The target is the S1 motif domain-containing protein from Thermosediminibacteraceae: MDELYSGLNRIRGRIIEVTERDVKIEFKGRMGMLRVPLRMLISDRHPSEGDEVELMMSYVTLINDGRS

The starting antibody Fv, with VH and VL each numbered sequentially, is: VH: QVQLQQPGADLVRPGVSVKLSCKASGYNFEFYLINWVKQRPGQGLEWIGMILPLLDATRLSQKFKDKATLTVDKSSSTAYMQLSSPTSEDSAVYYCARLEIETFALDYWGQGTLVTVSA VL: DIVLTQSPASLTVSLGQRATISCRASKSVYDDGYNFLEWYQQKPGQPPKLLIYRGSTLQSGIPARFSGSGSRTDFTLTINPVEADDVATYYCQQSGYMPPTFGGGTKLEIK

This is the structural model for those sequences.
Amino acid sequence: MDELYSGLNRIRGRIIEVTERDVKIEFKGRMGMLRVPLRMLISDRHPSEGDEVELMMSYVTLINDGRS
Amino acid sequence: QVQLQQPGADLVRPGVSVKLSCKASGYNFEFYLINWVKQRPGQGLEWIGMILPLLDATRLSQKFKDKATLTVDKSSSTAYMQLSSPTSEDSAVYYCARLEIETFALDYWGQGTLVTVSA
Amino acid sequence: DIVLTQSPASLTVSLGQRATISCRASKSVYDDGYNFLEWYQQKPGQPPKLLIYRGSTLQSGIPARFSGSGSRTDFTLTINPVEADDVATYYCQQSGYMPPTFGGGTKLEIK
């Protein structure tokens, strides 16, 4: 079952802004920034600036809608 | 055929912790949040918390932070909620439900476990 | 926490009539193009069943006589025509803010 996760990587970031609705997360290097709504953040406590977070990410692909 | 299976009832003595189960089938258990919802007899619905099995990440409502503990067993595709130090106020039906991440809707629900804490 | 106020608390209609149930949120649940409001049906002894998500989108397998409308703070569930199978309590839920919260319910009965 661990083979199902071989293409997923933990990407670590840091919260740099917290609003009433969302958080802004900064990642190292060219990964940039991500703003996510608070409902997508799983935490035992209210987030604060400086908190470290993670997400699981694989490859990014272009969407092909099949019209060509 | 997504299913969430819960035992129908559990009789609990005051102060004796109880662990409720929710067995999932028909989908990839690790990628969907499992939410827990309380319903006291004749009353409405109250959100307890949620857990993401993939990362073993949890969130509890403030009301339940000292009452409930959420865990999973990935190998059996089963979510658990433990109620600590039960009182008569904990007597209720407890549901597990799957959250669809795109919609944030609870699209499949277990049948619920009736917890009765004897006075 | 966002308070959802449902009205009426109970509703009695005749078969074939239209039933209308209101849900008002204490704060807008609109975010990024969507209203994060759900409607559930709960029959006695059963779990809630999802009817409508995102305010107006019908869940797969739900009859088209159920519809949702409204935006931001004011939402309506419409059942038209009402059938015998619709005797239940109906709940709205907001999923836009943490924690998720539910309305108090509206009990539908048929006379």
């Amino acid at each position: 079952m661990d083979e199902l996760y071989s293409g997923l990587n933990r990407i670590r970031g840091r919260i740099i802004e917290v609003t009433e609705r969302d958080v802004k997360i900064e990642f190292k290097g060219r990964m940039g920034m991500l703003r996510v709504p608070l409902r997508m953040l799983i935490s035992d406590r209210h987030p604060s600036e400086g908190d470290e977070v993670e997400l699981m990410m694989s490859y990014v692909t272009l969407i092909n809608d099949g019209r060509s | 055929q997504v299913q969430l299976q819960q035992p129908g009832a559990d009789l609990v003595r005051p102060g004796v912790s109880v662990k409720l189960s929710c067995k999932a089938s028909g989908y990839n258990f690790e990628f969907y949040l499992i939410n827990w919802v309380k319903q006291r007899p004749g009353q409405g619905l109250e959100w307890i918390g949620m857990i993401l099995p993939l990362l073993d990440a949890t969130r509890l409502s403030q009301k339940f932070k000292d009452k409930a503990t959420l865990t999973v067993d990935k190998s059996s595709s089963t979510a658990y909620m433990q109620l600590s130090s039960p009182t008569s106020e904990d007597s209720a039906v407890y549901y597990c439900a799957r959250l669809e991440i795109e919609t944030f809707a609870l699209d499949y629900w277990g049948q619920g476990t009736l917890v009765t804490v004897s006075a | 926490d966002i308070v959802l106020t449902q009205s009426p608390a109970s509703l009695t209609v005749s078969l074939g009539q239209r039933a209308t149930i209101s849900c008002r949120a204490s704060k807008s649940v609109y975010d990024d193009g969507y209203n994060f409001l759900e409607w559930y049906q709960q029959k006695p002894g059963q779990p809630p069943k999802l009817l409508i998500y995102r305010g107006s989108t019908l869940q797969s397998g739900i009859p088209a006589r159920f519809s949702g409308s409204g935006s931001r703070t004011d939402f309506t569930l419409t059942i038209n025509p009402v059938e015998a199978d619709d005797v239940a309590t109906y709940y709205c839920q907001q999923s836009g803010y943490m924690p998720p919260t539910f309305g108090g319910g509206t009990k539908l009965e048929i006379k």

Every structure and every effect on binding here is a computational prediction, not a measurement.

Round 1 tries VH Phe104Leu in CDR-H3, which is predicted to weaken binding. Neither version can be placed reliably on the target, so contacts cannot explain the difference. The starting design remains the running best.

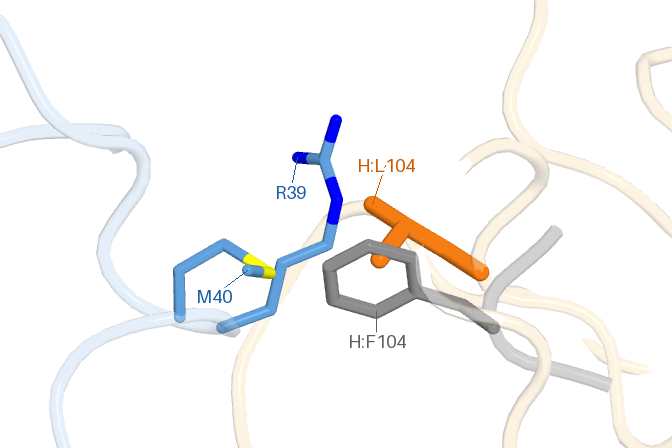
VH Phe104Leu near target Arg39 and Met40, with the old side chain gray, the new one orange and target residues blue. The close-ups each come from a single predicted structure, whose polar contacts are dashed; the discussion ignores those that don't recur across predictions.

Round 2 pairs VH Leu54Val in CDR-H2 with VL Tyr97Trp in CDR-L3, and predicted affinity increases. The complex now takes a definite shape: VH Val54 rests against target Met56, and the broad ring of VL Trp97 lies against target Glu20 and Arg21. Either replacement could be responsible, and both are carried forward.

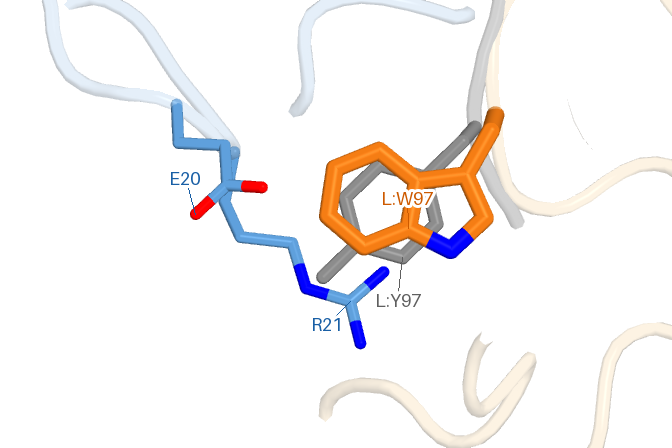
VL Tyr97Trp beside target Glu20 and Arg21.

In round 3, VH Glu30Asp and VH Leu33Tyr give a design predicted to bind far more weakly. In the running best, VH Glu30 touches and hydrogen-bonds to target Tyr5, while VH Leu33 meets target Ile42. Afterward, no reliable arrangement emerges. Aspartate may be too short, or tyrosine too bulky, but these CDR-H1 effects cannot be separated. Both are dropped.

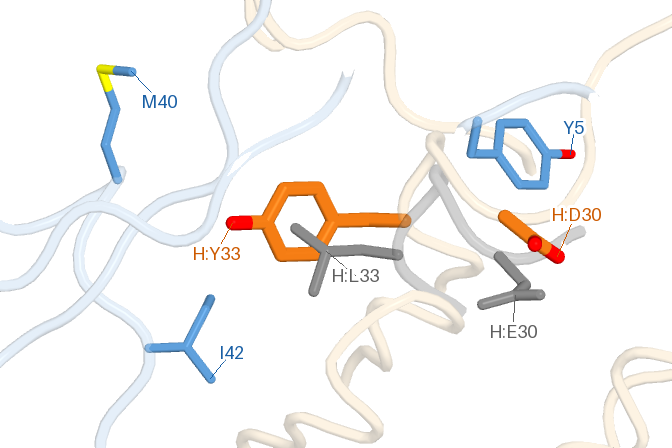
VH Leu33Tyr and VH Glu30Asp with target Tyr5, Met40 and Ile42.

Round 4 brings VH Asn28Phe and VH Thr58Ser, leaving predicted affinity about the same. VH position 28 loses a faint contact with target Tyr5. VH Ser58 only grazes target Ile42, Ser43 and Asp44, without threonine's hydrogen bond to the last, and VL Asp31 stops leaning on target Arg39. These losses appear tolerable, but neither replacement is kept.

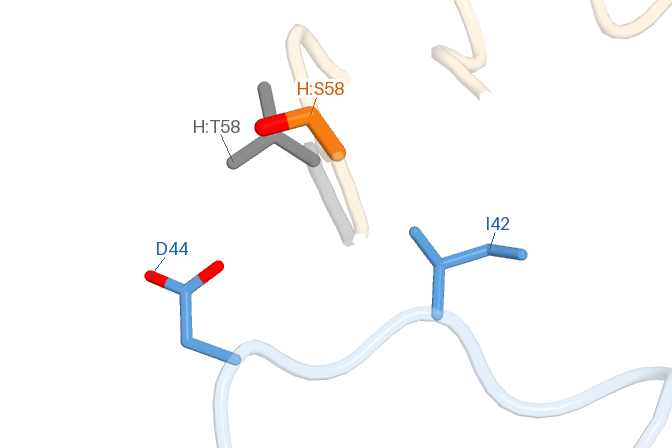
VH Thr58Ser near target Ile42 and Asp44.

VH Leu55Phe, in round 5, is predicted to strengthen binding. Leucine already contacts target Glu54 and Met56, and phenylalanine extends that footprint to target Arg10 and Leu55. The larger, flat ring probably covers this strand surface better, outweighing a lost contact between VH Met50 and target Ile42. It joins the running best.

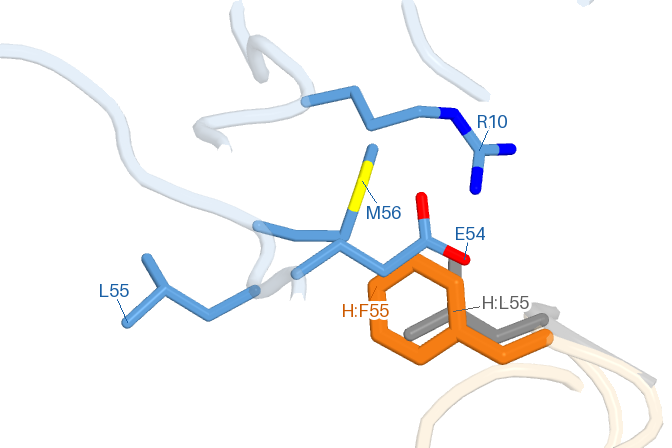
VH Leu55Phe with target Arg10, Glu54, Leu55 and Met56.

Round 6 makes the reversal VL Trp97Tyr, and predicted binding is essentially unchanged. Where tryptophan covers target Glu20 and Arg21, tyrosine only brushes the arginine. The VL Lys27 salt bridge to target Glu20 and the VL Tyr30 backbone hydrogen bond to target Arg21 also disappear. Tryptophan thus seems dispensable in this background, though it stays.

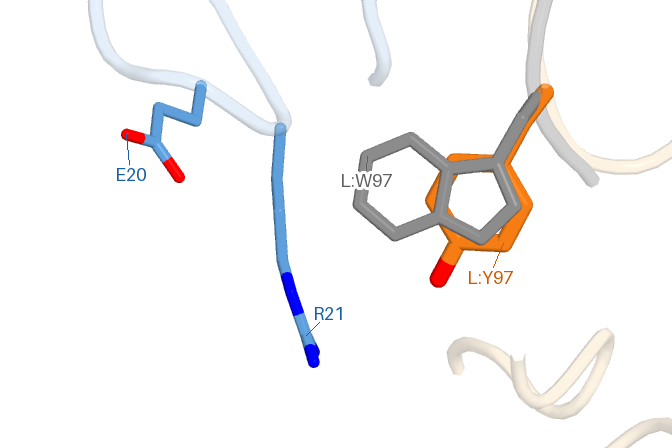
VL Trp97Tyr beside target Glu20 and Arg21.

With VL Gly96Asp in round 7, predicted affinity holds level. Glycine hydrogen-bonds to target Arg39 through its backbone, whereas aspartate forms salt bridges with target Arg21 and Arg39. Pairing charges also means stripping water from them, which may cancel the benefit. Glycine remains.

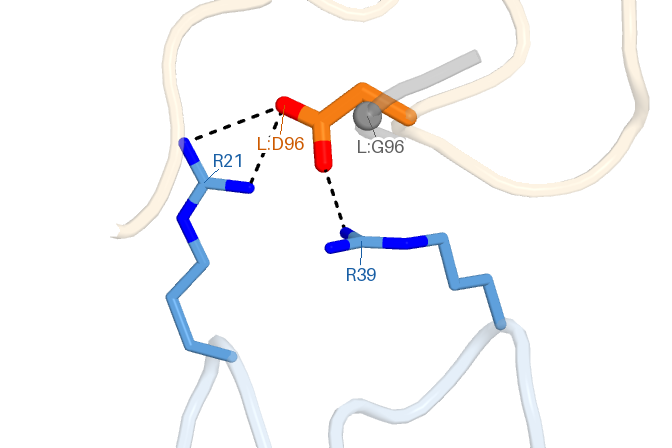
VL Gly96Asp with target Arg21 and Arg39.

Round 8 introduces VL Pro99His, and the design is predicted to bind more tightly. Neither residue makes lasting contact with the target, so the effect is probably indirect, perhaps a shift in how the loops sit. VH Thr58 gains a backbone-to-backbone hydrogen bond with target Ser43, while VH Arg59 gains a hydrogen bond to the backbone of target Arg39 and contact with target Ile42. VL Met98 no longer rests on target Arg39. The histidine is carried forward.

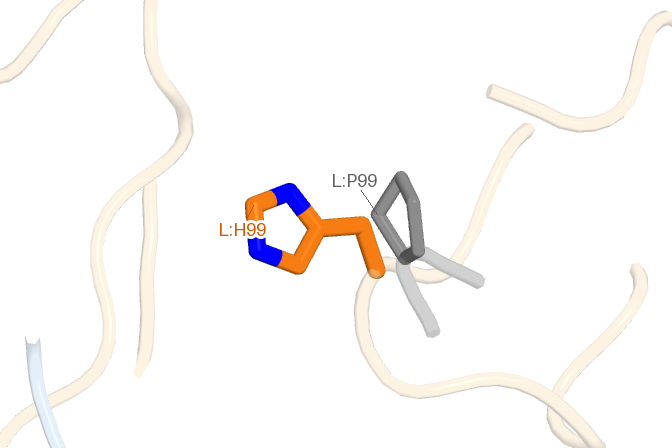
VL Pro99His, with no target residue close enough to be drawn.

Round 9 combines VH Phe31Met and VL Phe36Met, with no appreciable change in predicted affinity. VH Met31 still touches target Leu8 but trades target Tyr5 for Met56, and VL Met36 takes the ring's place against target Arg39. That arginine loses its packing with VL Asp31, its salt bridge with VL Asp32 and its hydrogen bond with the VL Gly96 backbone, while VL Asp32 picks up target Pro37. Flexible, nonpolar methionine seems a passable substitute, but neither replacement is kept.

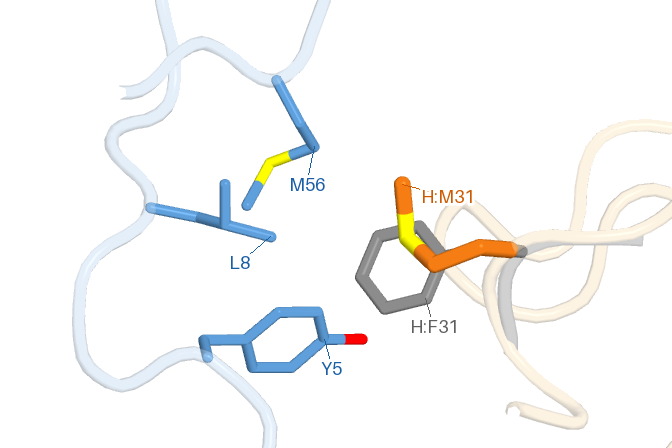
VH Phe31Met among target Tyr5, Leu8 and Met56.

In round 10, VL Phe36Tyr is predicted to leave binding much as it is. The ring stays against target Arg39 and the tyrosine adds a hydrogen bond to it, but the salt bridge from VL Asp32 disappears. One polar interaction may simply offset the other. Phenylalanine stays.

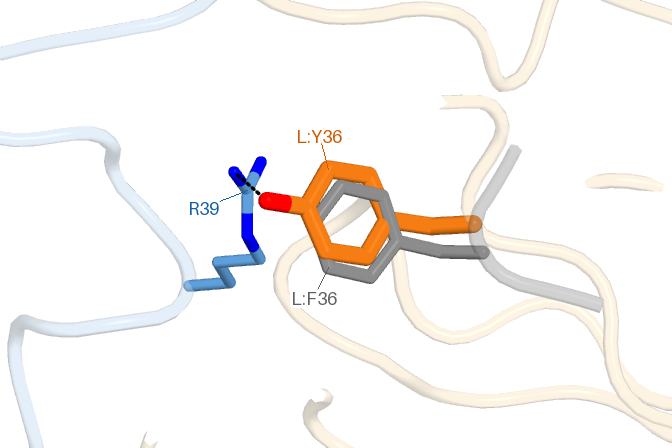
VL Phe36Tyr beside target Arg39.

Round 11 tests VH Ala57Ser, and predicted affinity is about the same. Both small side chains sit against target Ile42, and the added hydroxyl finds no new partner on the target. The running best keeps alanine.

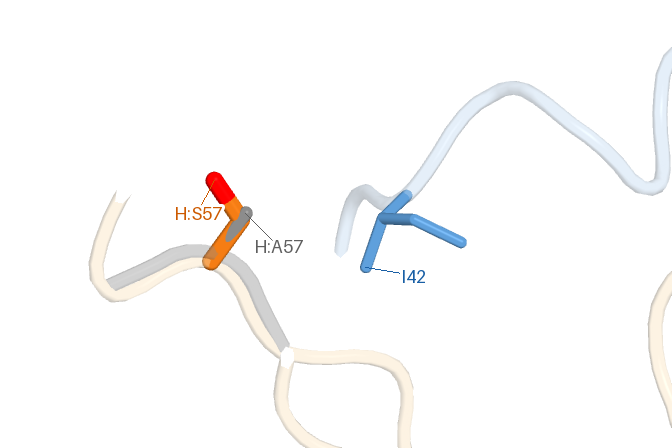
VH Ala57Ser beside target Ile42.

VL Tyr30Ile and VL Trp97Leu come together in round 12, and predicted affinity decreases. VL position 30 only skims target Arg21 either way. VL Leu97 grazes target Arg21 and Arg39 in place of tryptophan's fuller contact with target Glu20 and Arg21. VL Asp31 also loses its packing and salt bridge with target Arg21, and VL Asp32 its salt bridge with target Arg39. A looser hold on both arginines is a plausible cause, though neither replacement can be blamed alone. Both are discarded.

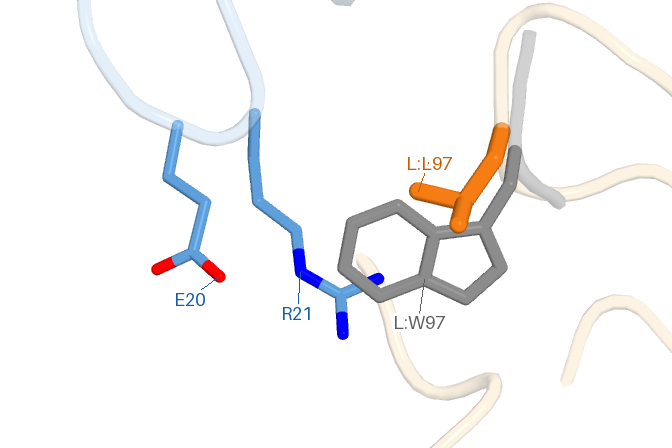
VL Trp97Leu near target Glu20 and Arg21.

Round 13 makes VH Arg59Asp, which is predicted to weaken binding. Arginine hydrogen-bonds to the backbone of target Leu38, Arg39 and Leu41 and lies against target Ile42 and Ser43. Aspartate keeps only the serine contact, and VH Thr58 loses its backbone pairing with that serine. New contacts from VH Lys65 to the target Asp44 backbone and from VL Met98 to target Pro47 apparently do not compensate. The likely problem is that a short, negative side chain cannot donate hydrogen bonds to backbone carbonyls. Arginine is retained.

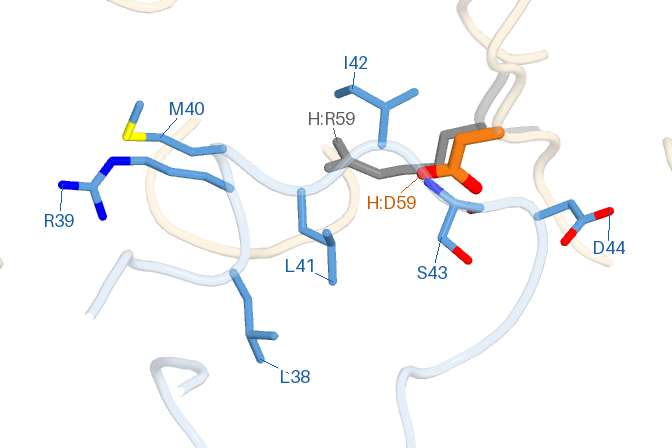
VH Arg59Asp with the target stretch from Leu38 to Asp44.

Round 14 couples VH Arg59Lys with VL Gly96Ser, and the design is predicted to bind more tightly. Lysine, also a long, positive donor, preserves the hydrogen bonds to the backbone of target Leu38, Arg39 and Leu41 and the contact with target Ile42, though not Ser43. VL Ser96 keeps the backbone hydrogen bonds that glycine by now makes to target Arg21 and Arg39, and adds a side-chain bond to the former. That addition may help, but the replacements are not tested separately. Both enter the running best.

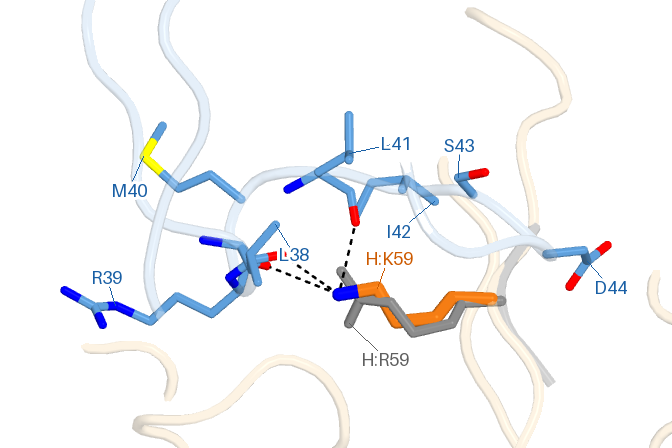
VH Arg59Lys with the target stretch from Leu38 to Asp44.

In round 15, VL Asp31Thr and VL Asp32Ser are predicted to weaken binding greatly. VL Asp31 lies against target Arg21 and Arg39 and forms salt bridges with both, while VL Asp32 pairs with target Arg39. Their neutral successors merely brush that arginine and, for serine, target Pro37. VH Thr58 also loses its backbone pairing with target Ser43, and VH Lys59 its bonds to target Leu38 and Arg39. Removing both CDR-L1 charges seems to unsettle the wider interface, and neither replacement is kept.

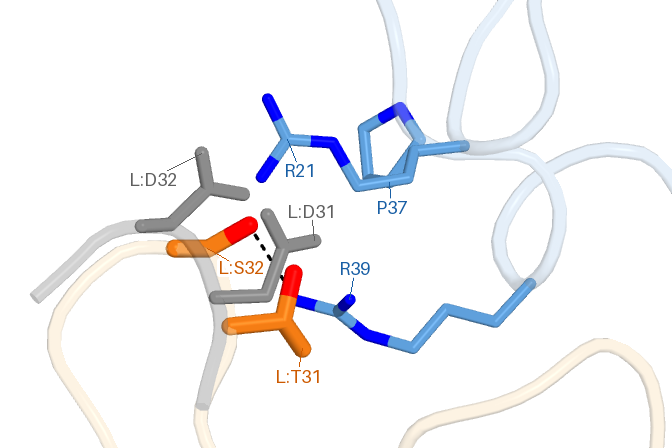
VL Asp31Thr and VL Asp32Ser near target Arg21, Pro37 and Arg39.

The best design overall comes from round 14 and is predicted to bind far more tightly than the start, with a confidently modelled interface. It carries VH Leu54Val, Leu55Phe and Arg59Lys, and VL Gly96Ser, Tyr97Trp and Pro99His.

Its sequence is: VH: QVQLQQPGADLVRPGVSVKLSCKASGYNFEFYLINWVKQRPGQGLEWIGMILPVFDATKLSQKFKDKATLTVDKSSSTAYMQLSSPTSEDSAVYYCARLEIETFALDYWGQGTLVTVSA VL: DIVLTQSPASLTVSLGQRATISCRASKSVYDDGYNFLEWYQQKPGQPPKLLIYRGSTLQSGIPARFSGSGSRTDFTLTINPVEADDVATYYCQQSSWMHPTFGGGTKLEIK

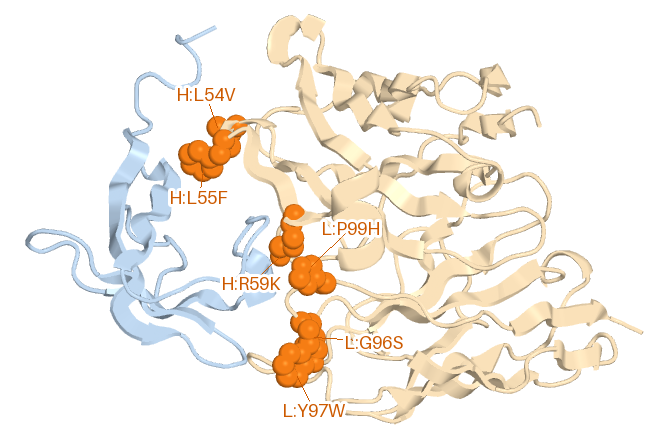
The final complex, with the target pale blue, the binder pale orange and side chains that differ from the start as orange spheres.

The predictions favor a binder that meets target Arg21 and Arg39 with negative charge at VL positions 31 and 32, supported by serine at VL 96 and packing from VL Phe36, VL Trp97 and VH Phe104. Extra negative charge at VL 96 brings no predicted gain. The target backbone at Leu38, Arg39 and Leu41 calls for a long, positive donor at VH 59, beside VH Thr58 pairing with target Ser43 and Asp44, an arrangement that VL His99 may assist indirectly.

Elsewhere, the predictions favor an aromatic ring at VH 55 over the target strands around Met56. They place VH Leu33, Leu52 and Ala57 around target Ile42, and VH Glu30 and Phe31 against target Tyr5. They argue against neutralizing both CDR-L1 aspartates, putting aspartate at VH 59 or shrinking VH Phe104 to leucine, and against combining VH Glu30Asp with Leu33Tyr or VL Tyr30Ile with Trp97Leu.